# A nanobody interface on a ferric uptake regulator

The surface considered here belongs to the Fur family ferric uptake regulator of *Leeuwenhoekiella palythoae*. It brings together the amino terminus, parts of the early helices, short stretches of strand and several loops. The binder is a 116-residue nanobody. All structures and binding effects are computed, not measured.

Target sequence: MNSSEHILLNSKLRPTAMRILIFSFLRKHRQALTITDIESEFQKVSRSTVLRTIKTFEKKGLIHAIIDDSKYLKYALNDPNQPEHQNHLHLNCLSCNHTYCMYNYTLPQISIPPRYHVKTTQILVKGICDICQIK

Starting nanobody: QVQLQESGGGLVQPGGSLRLSCAASGDTFGITETGWYRQSPGKQRELVATITPGGDTKHVYSVKGRFTISRENAKNAWYLQMNSLKPEDTGVYYCHAKIIWEPDSWGQGTQVTVSS

Co-folded model of the target and the binder:
Amino acid sequence: MNSSEHILLNSKLRPTAMRILIFSFLRKHRQALTITDIESEFQKVSRSTVLRTIKTFEKKGLIHAIIDDSKYLKYALNDPNQPEHQNHLHLNCLSCNHTYCMYNYTLPQISIPPRYHVKTTQILVKGICDICQIK
Amino acid sequence: QVQLQESGGGLVQPGGSLRLSCAASGDTFGITETGWYRQSPGKQRELVATITPGGDTKHVYSVKGRFTISRENAKNAWYLQMNSLKPEDTGVYYCHAKIIWEPDSWGQGTQVTVSS
């Protein structure tokens, strides 16, 4: 695993200070993060800068958006060995409301009518995470 | 951080069997792949086998058919069943985990000695 600067360069992104800071923040956290979560960490950074940075990361395949039961999109890191990750398993904790992306799990096959061309499959599993179970 | 703890090494005669275990603790949700590496005296560390949380496995050719990696997701543990052991399998075996966008995690190593 390389520094955030190196990762950004390998993704053909100029590693500006802002991109390094935001990507490093995403790497630091297990849970998926909203734009507001990222904005709150960097008090001197405008929301528009965070939005543009996140959209750039998404376009380069570094992160993906998650829709859980919350009002706002959350974002999680993609596996660098599978940047076209089209099948996602997400765990949402009903106690802490964190959502986690799980990597390299085998998802069940679901029969889809042949007139639909499937682009992605996301499975959201709701429960109580290990940390909250101890509480 | 993820901490890895190994067990199951030891001394065994050629043709014998051992089962190595690795238990992971800490922040394990980011694990993308787990496995075993080994290091023989005077040699570089080499991959032995890997397994994903979804159960996809890979083994190097020198151990294929003799070693089997497996994983228990509920326990955050994975295992290496080593059968038909040969003196060339002697070395220190390390459990290993890849973690999304973080440095890999390694166990402390457990000695396996195959001696007639």

Numbering is sequential along each chain and follows no antibody scheme. Mutations always refer to the binder. Each variant is made from, and compared with, the best design so far, called the reference.

## The three binding loops

The first variant carries Pro53→Trp in CDR2. The starting design has no reliably modelled position on the target, so the proline has no assignable contacts. With this mutation, the binder is predicted to grip the target worse. Its placement remains uncertain, leaving no contacts to explain the decline.

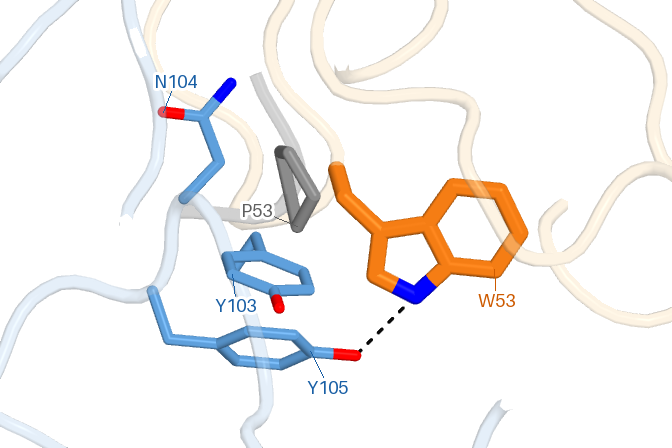
Binder Pro53→Trp near target Tyr103, Asn104 and Tyr105, with the old side chain gray, the new one orange and target residues blue. The close-ups each come from a single predicted structure, whose polar contacts are dashed; the description keeps to bonds found in a majority of the models.

Thr52→Asp/Trp101→Tyr alters CDR2 and CDR3, again at residues without known partners. Predicted binding is looser. This variant also lacks a dependable placement, so the cause is unclear, and the starting design remains the reference.

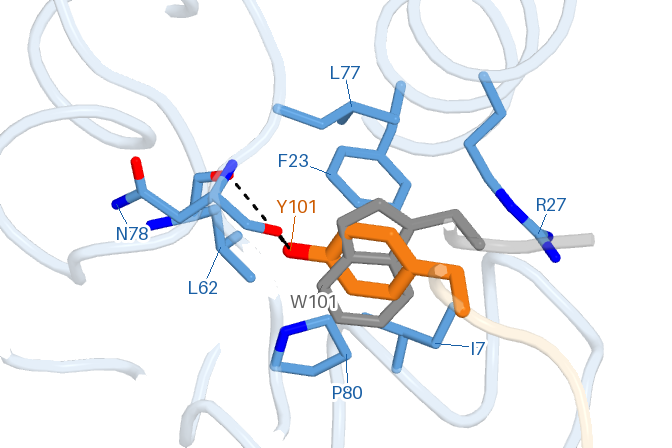
Binder Trp101→Tyr with target Ile7, Phe23, Leu62, Leu77 and Pro80.

Gly30→Trp/Glu33→Ser changes two CDR1 residues whose contacts are likewise undefined. The predicted effect is much stronger binding, and the variant becomes the reference. A well-defined complex emerges, with Trp30 against target His29, Arg30, Leu77 and Tyr103, and Ser33 just grazing target Asn104. The broad indole ring plausibly anchors the loop, although removing the glutamate may also contribute.

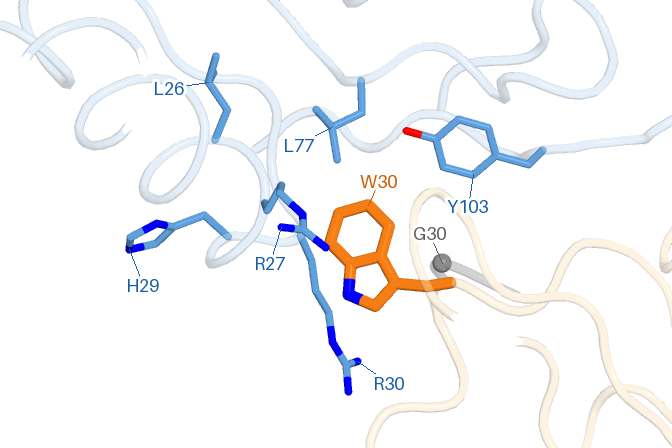
Binder Gly30→Trp among target His29, Arg30, Leu77 and Tyr103.

Pro53→Trp is now tested in this background, where the proline rests on target Tyr105. Predicted engagement intensifies, and the mutation is carried forward. Trp53 lies against target Asn104 and Tyr105 and forms a backbone-to-backbone hydrogen bond with Asn104. Binder Thr34 also bonds to Asn104, while some hydrogen bonds elsewhere disappear. Proline lacks an amide hydrogen and restricts the chain, so replacing it may permit the backbone pairing. The same mutation can thus fare differently as its background changes.

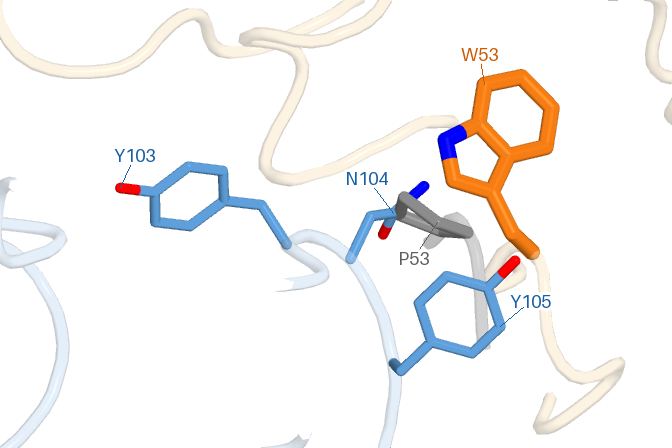
Binder Pro53→Trp beside target Tyr103, Asn104 and Tyr105.

## CDR1 and its neighbours at the interface

In Ile31→Leu/Thr32→Ala, the original isoleucine only brushes target Tyr103 and Asn104, while the threonine sits against target Asp79 and Tyr103. With these mutations, the modelled grip is about the same, and the reference stands. Both new residues touch the target lightly. Small gains and losses elsewhere may balance, and neither original side chain appears essential.

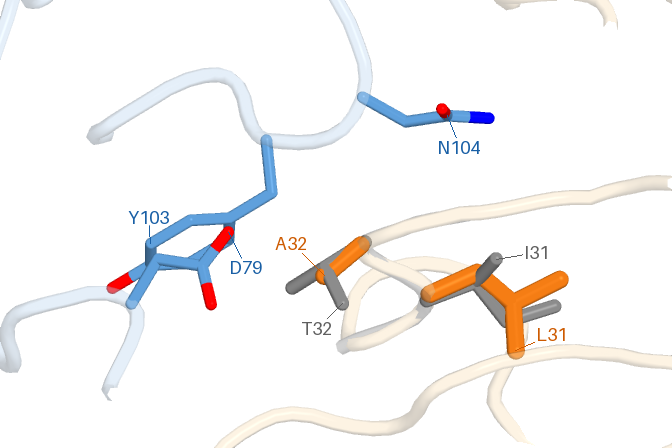
Binder Ile31→Leu/Thr32→Ala near target Asp79, Tyr103 and Asn104.

Asp27→Tyr/Asp56→Asn replaces two acids, the first paired with target Arg30 in a salt bridge and the second touching target Thr106. The variant is predicted to bind far more loosely and is set aside. It no longer has a reliable placement. Losing the salt bridge is a plausible cause, but the two mutations cannot be separated.

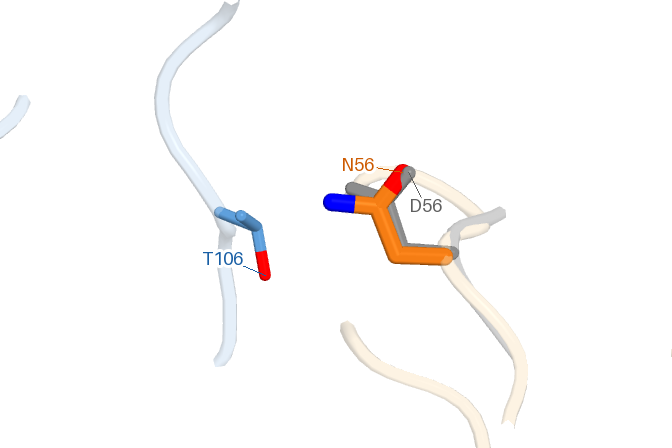
Binder Asp56→Asn beside target Thr106, with the variant laid onto the reference's pose.

Phe29→Tyr/Glu102→Asp makes two conservative changes. The phenylalanine contacts target Arg30, Tyr100 and Tyr103. The glutamate, in CDR3, touches target Met1, bonds to the Asn2 backbone and forms a salt bridge with Arg27. The expected effect is stronger binding, and both mutations are retained. Asp102 preserves the glutamate's interactions, while Tyr29 keeps the ring contacts and adds hydrogen bonds to the backbone of target Arg30 and Cys101. The new hydroxyl is the more evident explanation, although the shorter acid could also help.

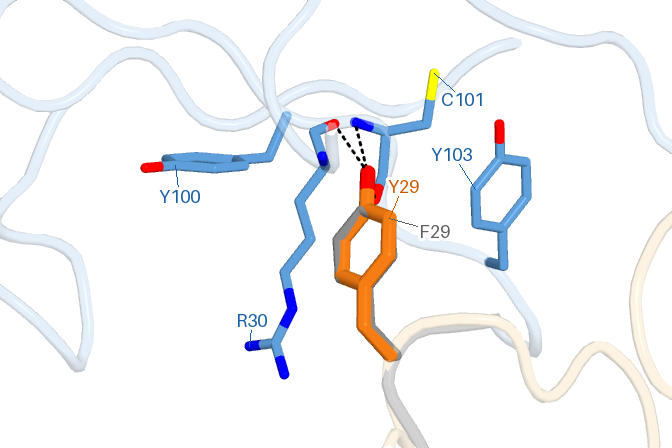
Binder Phe29→Tyr among target Arg30, Tyr100, Cys101 and Tyr103.

## CDR2 and the Asn104–Thr106 loop of the target

Gly54→Asn places a side chain where the glycine scarcely reaches target Asn104 and Tyr105. Computed engagement increases, making this variant the reference. Asn54 rests on Tyr105 and hydrogen-bonds to the backbone of target Thr106, against which binder Asp56 now also packs. A small amide seems well suited to this stretch, offering both surface contact and a partner for the polar main chain.

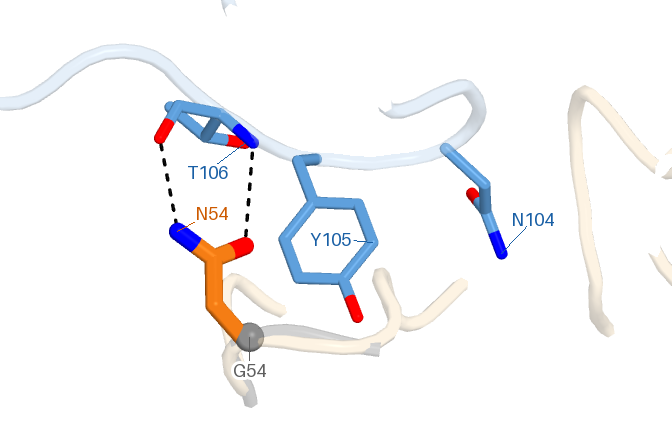
Binder Gly54→Asn alongside target Asn104, Tyr105 and Thr106.

Trp53→Gly/Ile100→Leu removes the ring lying on target Asn104 and Tyr105 and reshapes a CDR3 residue touching target Leu77, Asn78, Asp79 and Tyr103. With this pair, the predicted grip is essentially unchanged, so the reference is kept. Gly53 loses the packing but retains the backbone bond to Asn104, and Leu100 keeps all its partners except Asn78. This supports the idea that backbone matters more than ring at position 53, though new hydrogen bonds elsewhere may compensate.

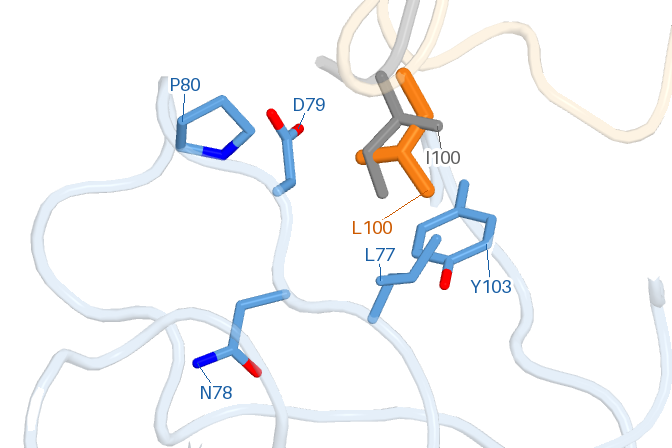
Binder Ile100→Leu near target Leu77, Asn78, Asp79 and Tyr103.

Asp27→His/Asn54→Phe changes the partner of target Arg30 and the amide bonded to target Thr106. Modelled binding is much looser, and the variant is discarded. His27 makes no stable contact, and Phe54 meets target Leu89 and Tyr105 but cannot replace the amide's bond. Binder Thr34 and Asp56 also lose their hydrogen bonds. The added nonpolar contact apparently fails to offset these losses, for which either mutation could be responsible.

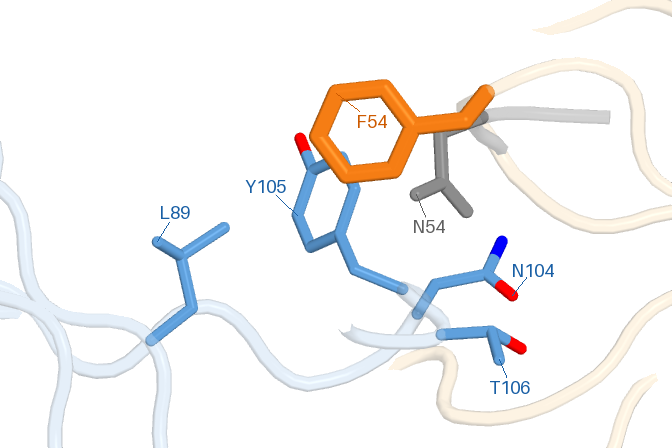
Binder Asn54→Phe with target Leu89, Asn104, Tyr105 and Thr106.

Thr52→Met lengthens a side chain that sits against target Asn104. The predicted effect is far weaker binding, and the threonine stays. Met52 reaches target Tyr105 as well, but the bond from binder Thr34 to Asn104 disappears. The long, flexible chain may disturb a junction that the compact, branched threonine fits.

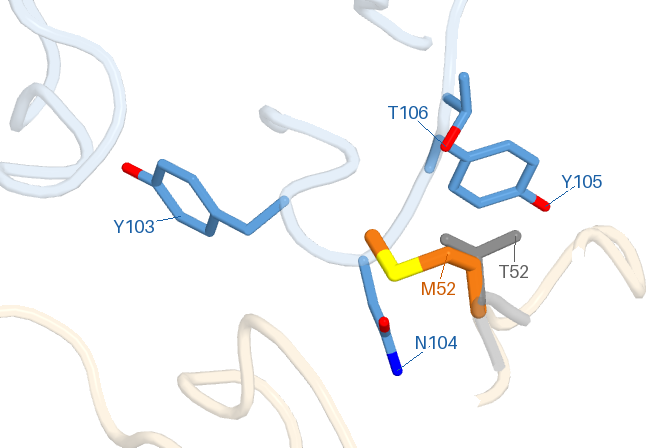
Binder Thr52→Met beside target Asn104 and Tyr105.

Tyr29→Phe/Asp56→Pro removes the hydroxyl bonded to the backbone of target Arg30 and Cys101, along with the acid that contacts and bonds to target Thr106. Predicted engagement wanes sharply, and neither mutation is kept. Phe29 preserves only the ring contacts, and Pro56 has no lasting partner. Lost hydrogen bonds at both sites probably contribute, and proline may also constrain CDR2.

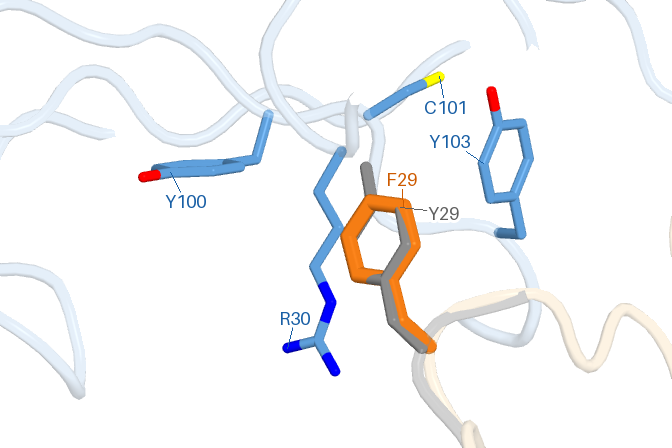
Binder Tyr29→Phe among target Arg30, Tyr100, Cys101 and Tyr103.

## CDR3 and the flanking contacts

Trp101→Met/Asp102→His alters the centre of CDR3. The tryptophan lies among target Ile7, Phe23, Leu62, Leu77 and Pro80 and hydrogen-bonds to Asn2 and Asn78, while the aspartate engages target Met1, Asn2 and Arg27. With these mutations, the binder is expected to grip far worse, and the reference holds. The variant cannot be placed with confidence. Methionine probably fills the hydrophobic site less well, and histidine lacks the negative charge, but their separate costs are unknown.

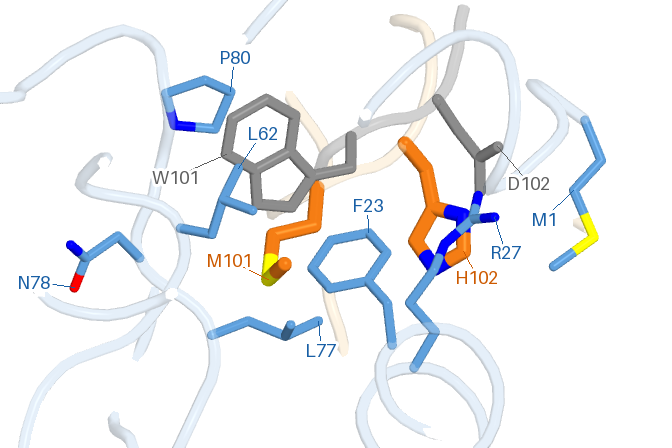
Binder Trp101→Met/Asp102→His near target Met1, Phe23, Arg27, Leu62 and Leu77, with the variant laid onto the reference's pose.

Ile51→Val/Asp102→Ser shortens a CDR2 residue that merely skims target Asn104 and removes the acid paired with target Arg27. Predicted binding loosens, and the variant is dropped. Val51 remains marginal, whereas Ser102 only grazes target Asn2 and Arg27, and binder Trp101 shifts its backbone bond from Asn2 to Arg27. The contacts point to the missing carboxylate as the likelier cause.

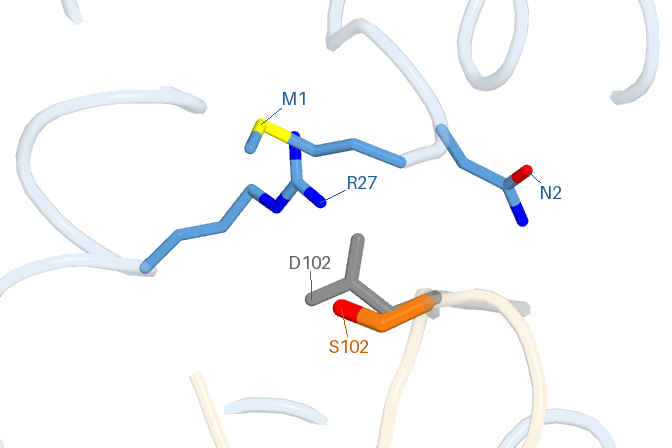
Binder Asp102→Ser beside target Met1, Asn2 and Arg27.

Thr52→Ser/Asn54→Ile changes the CDR2 residues that meet target Asn104, Tyr105 and Thr106. The computed effect is much weaker binding, so the reference is unchanged. Ser52 still contacts Asn104 and Ile54 still contacts Tyr105, but binder positions 54 and 56 both lose their hydrogen bonds to Thr106. This echoes the Phe54 variant and suggests a need for polarity at 54, although the serine may share the cost.

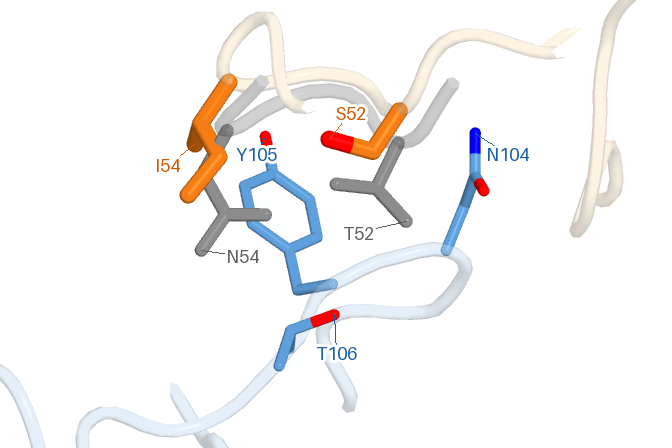
Binder Thr52→Ser/Asn54→Ile along target Asn104, Tyr105 and Thr106.

Thr32→Asp introduces a charge in CDR1 where the threonine rests on target Asp79 and Tyr103. Computed engagement falls steeply, and the mutation is not adopted. Asp32 gains a hydrogen bond to target Asn81 but lies close to Asp79. Repulsion between the two acids is the probable cause, consistent with the earlier tolerance of neutral alanine.

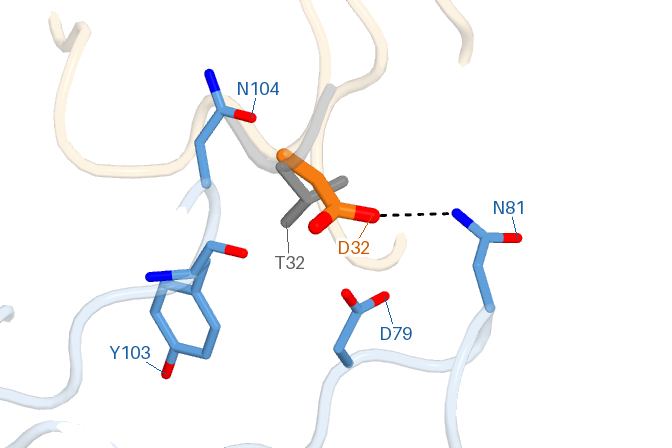
Binder Thr32→Asp near target Asp79, Asn81 and Tyr103.

## The interface as a whole

The best design carries Phe29→Tyr/Gly30→Trp/Glu33→Ser/Pro53→Trp/Gly54→Asn/Glu102→Asp. It has a confidently modelled interface and is predicted to bind far better than the starting nanobody.

Final nanobody: QVQLQESGGGLVQPGGSLRLSCAASGDTYWITSTGWYRQSPGKQRELVATITWNGDTKHVYSVKGRFTISRENAKNAWYLQMNSLKPEDTGVYYCHAKIIWDPDSWGQGTQVTVSS

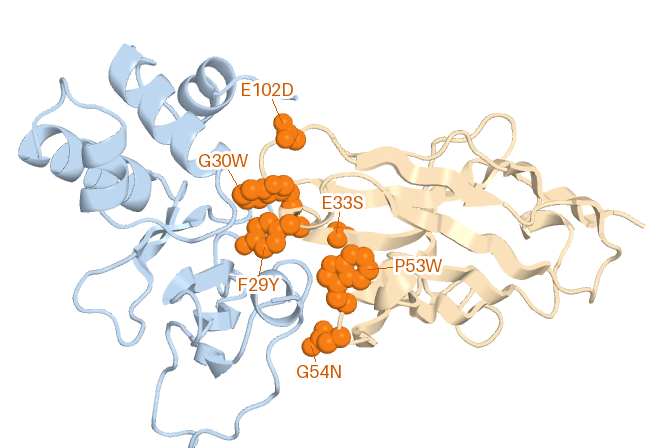
The final complex, with the target pale blue, the binder pale orange and side chains that differ from the start shown as orange spheres.

The predictions favor three aromatic anchors on the binder: Trp30 against target His29, Arg30, Leu77 and Tyr103; Trp101 in the hydrophobic site around target Phe23 and Leu62; and Tyr29, whose hydroxyl reaches the target backbone. They also favor acids at binder positions 27 and 102, facing target Arg30 and Arg27 respectively. These preferences rest on paired mutations, so each is an inference.

Along target Asn104–Thr106, the favored binder has threonine at 52, a backbone free to pair at 53, asparagine at 54, and hydrogen bonds from Thr34 and Asp56. Positions 31 and 100 appear to accept either isoleucine or leucine. The predictions argue against a long side chain at 52, a nonpolar one at 54, removal of either salt bridge, and a negative charge at 32 beside target Asp79.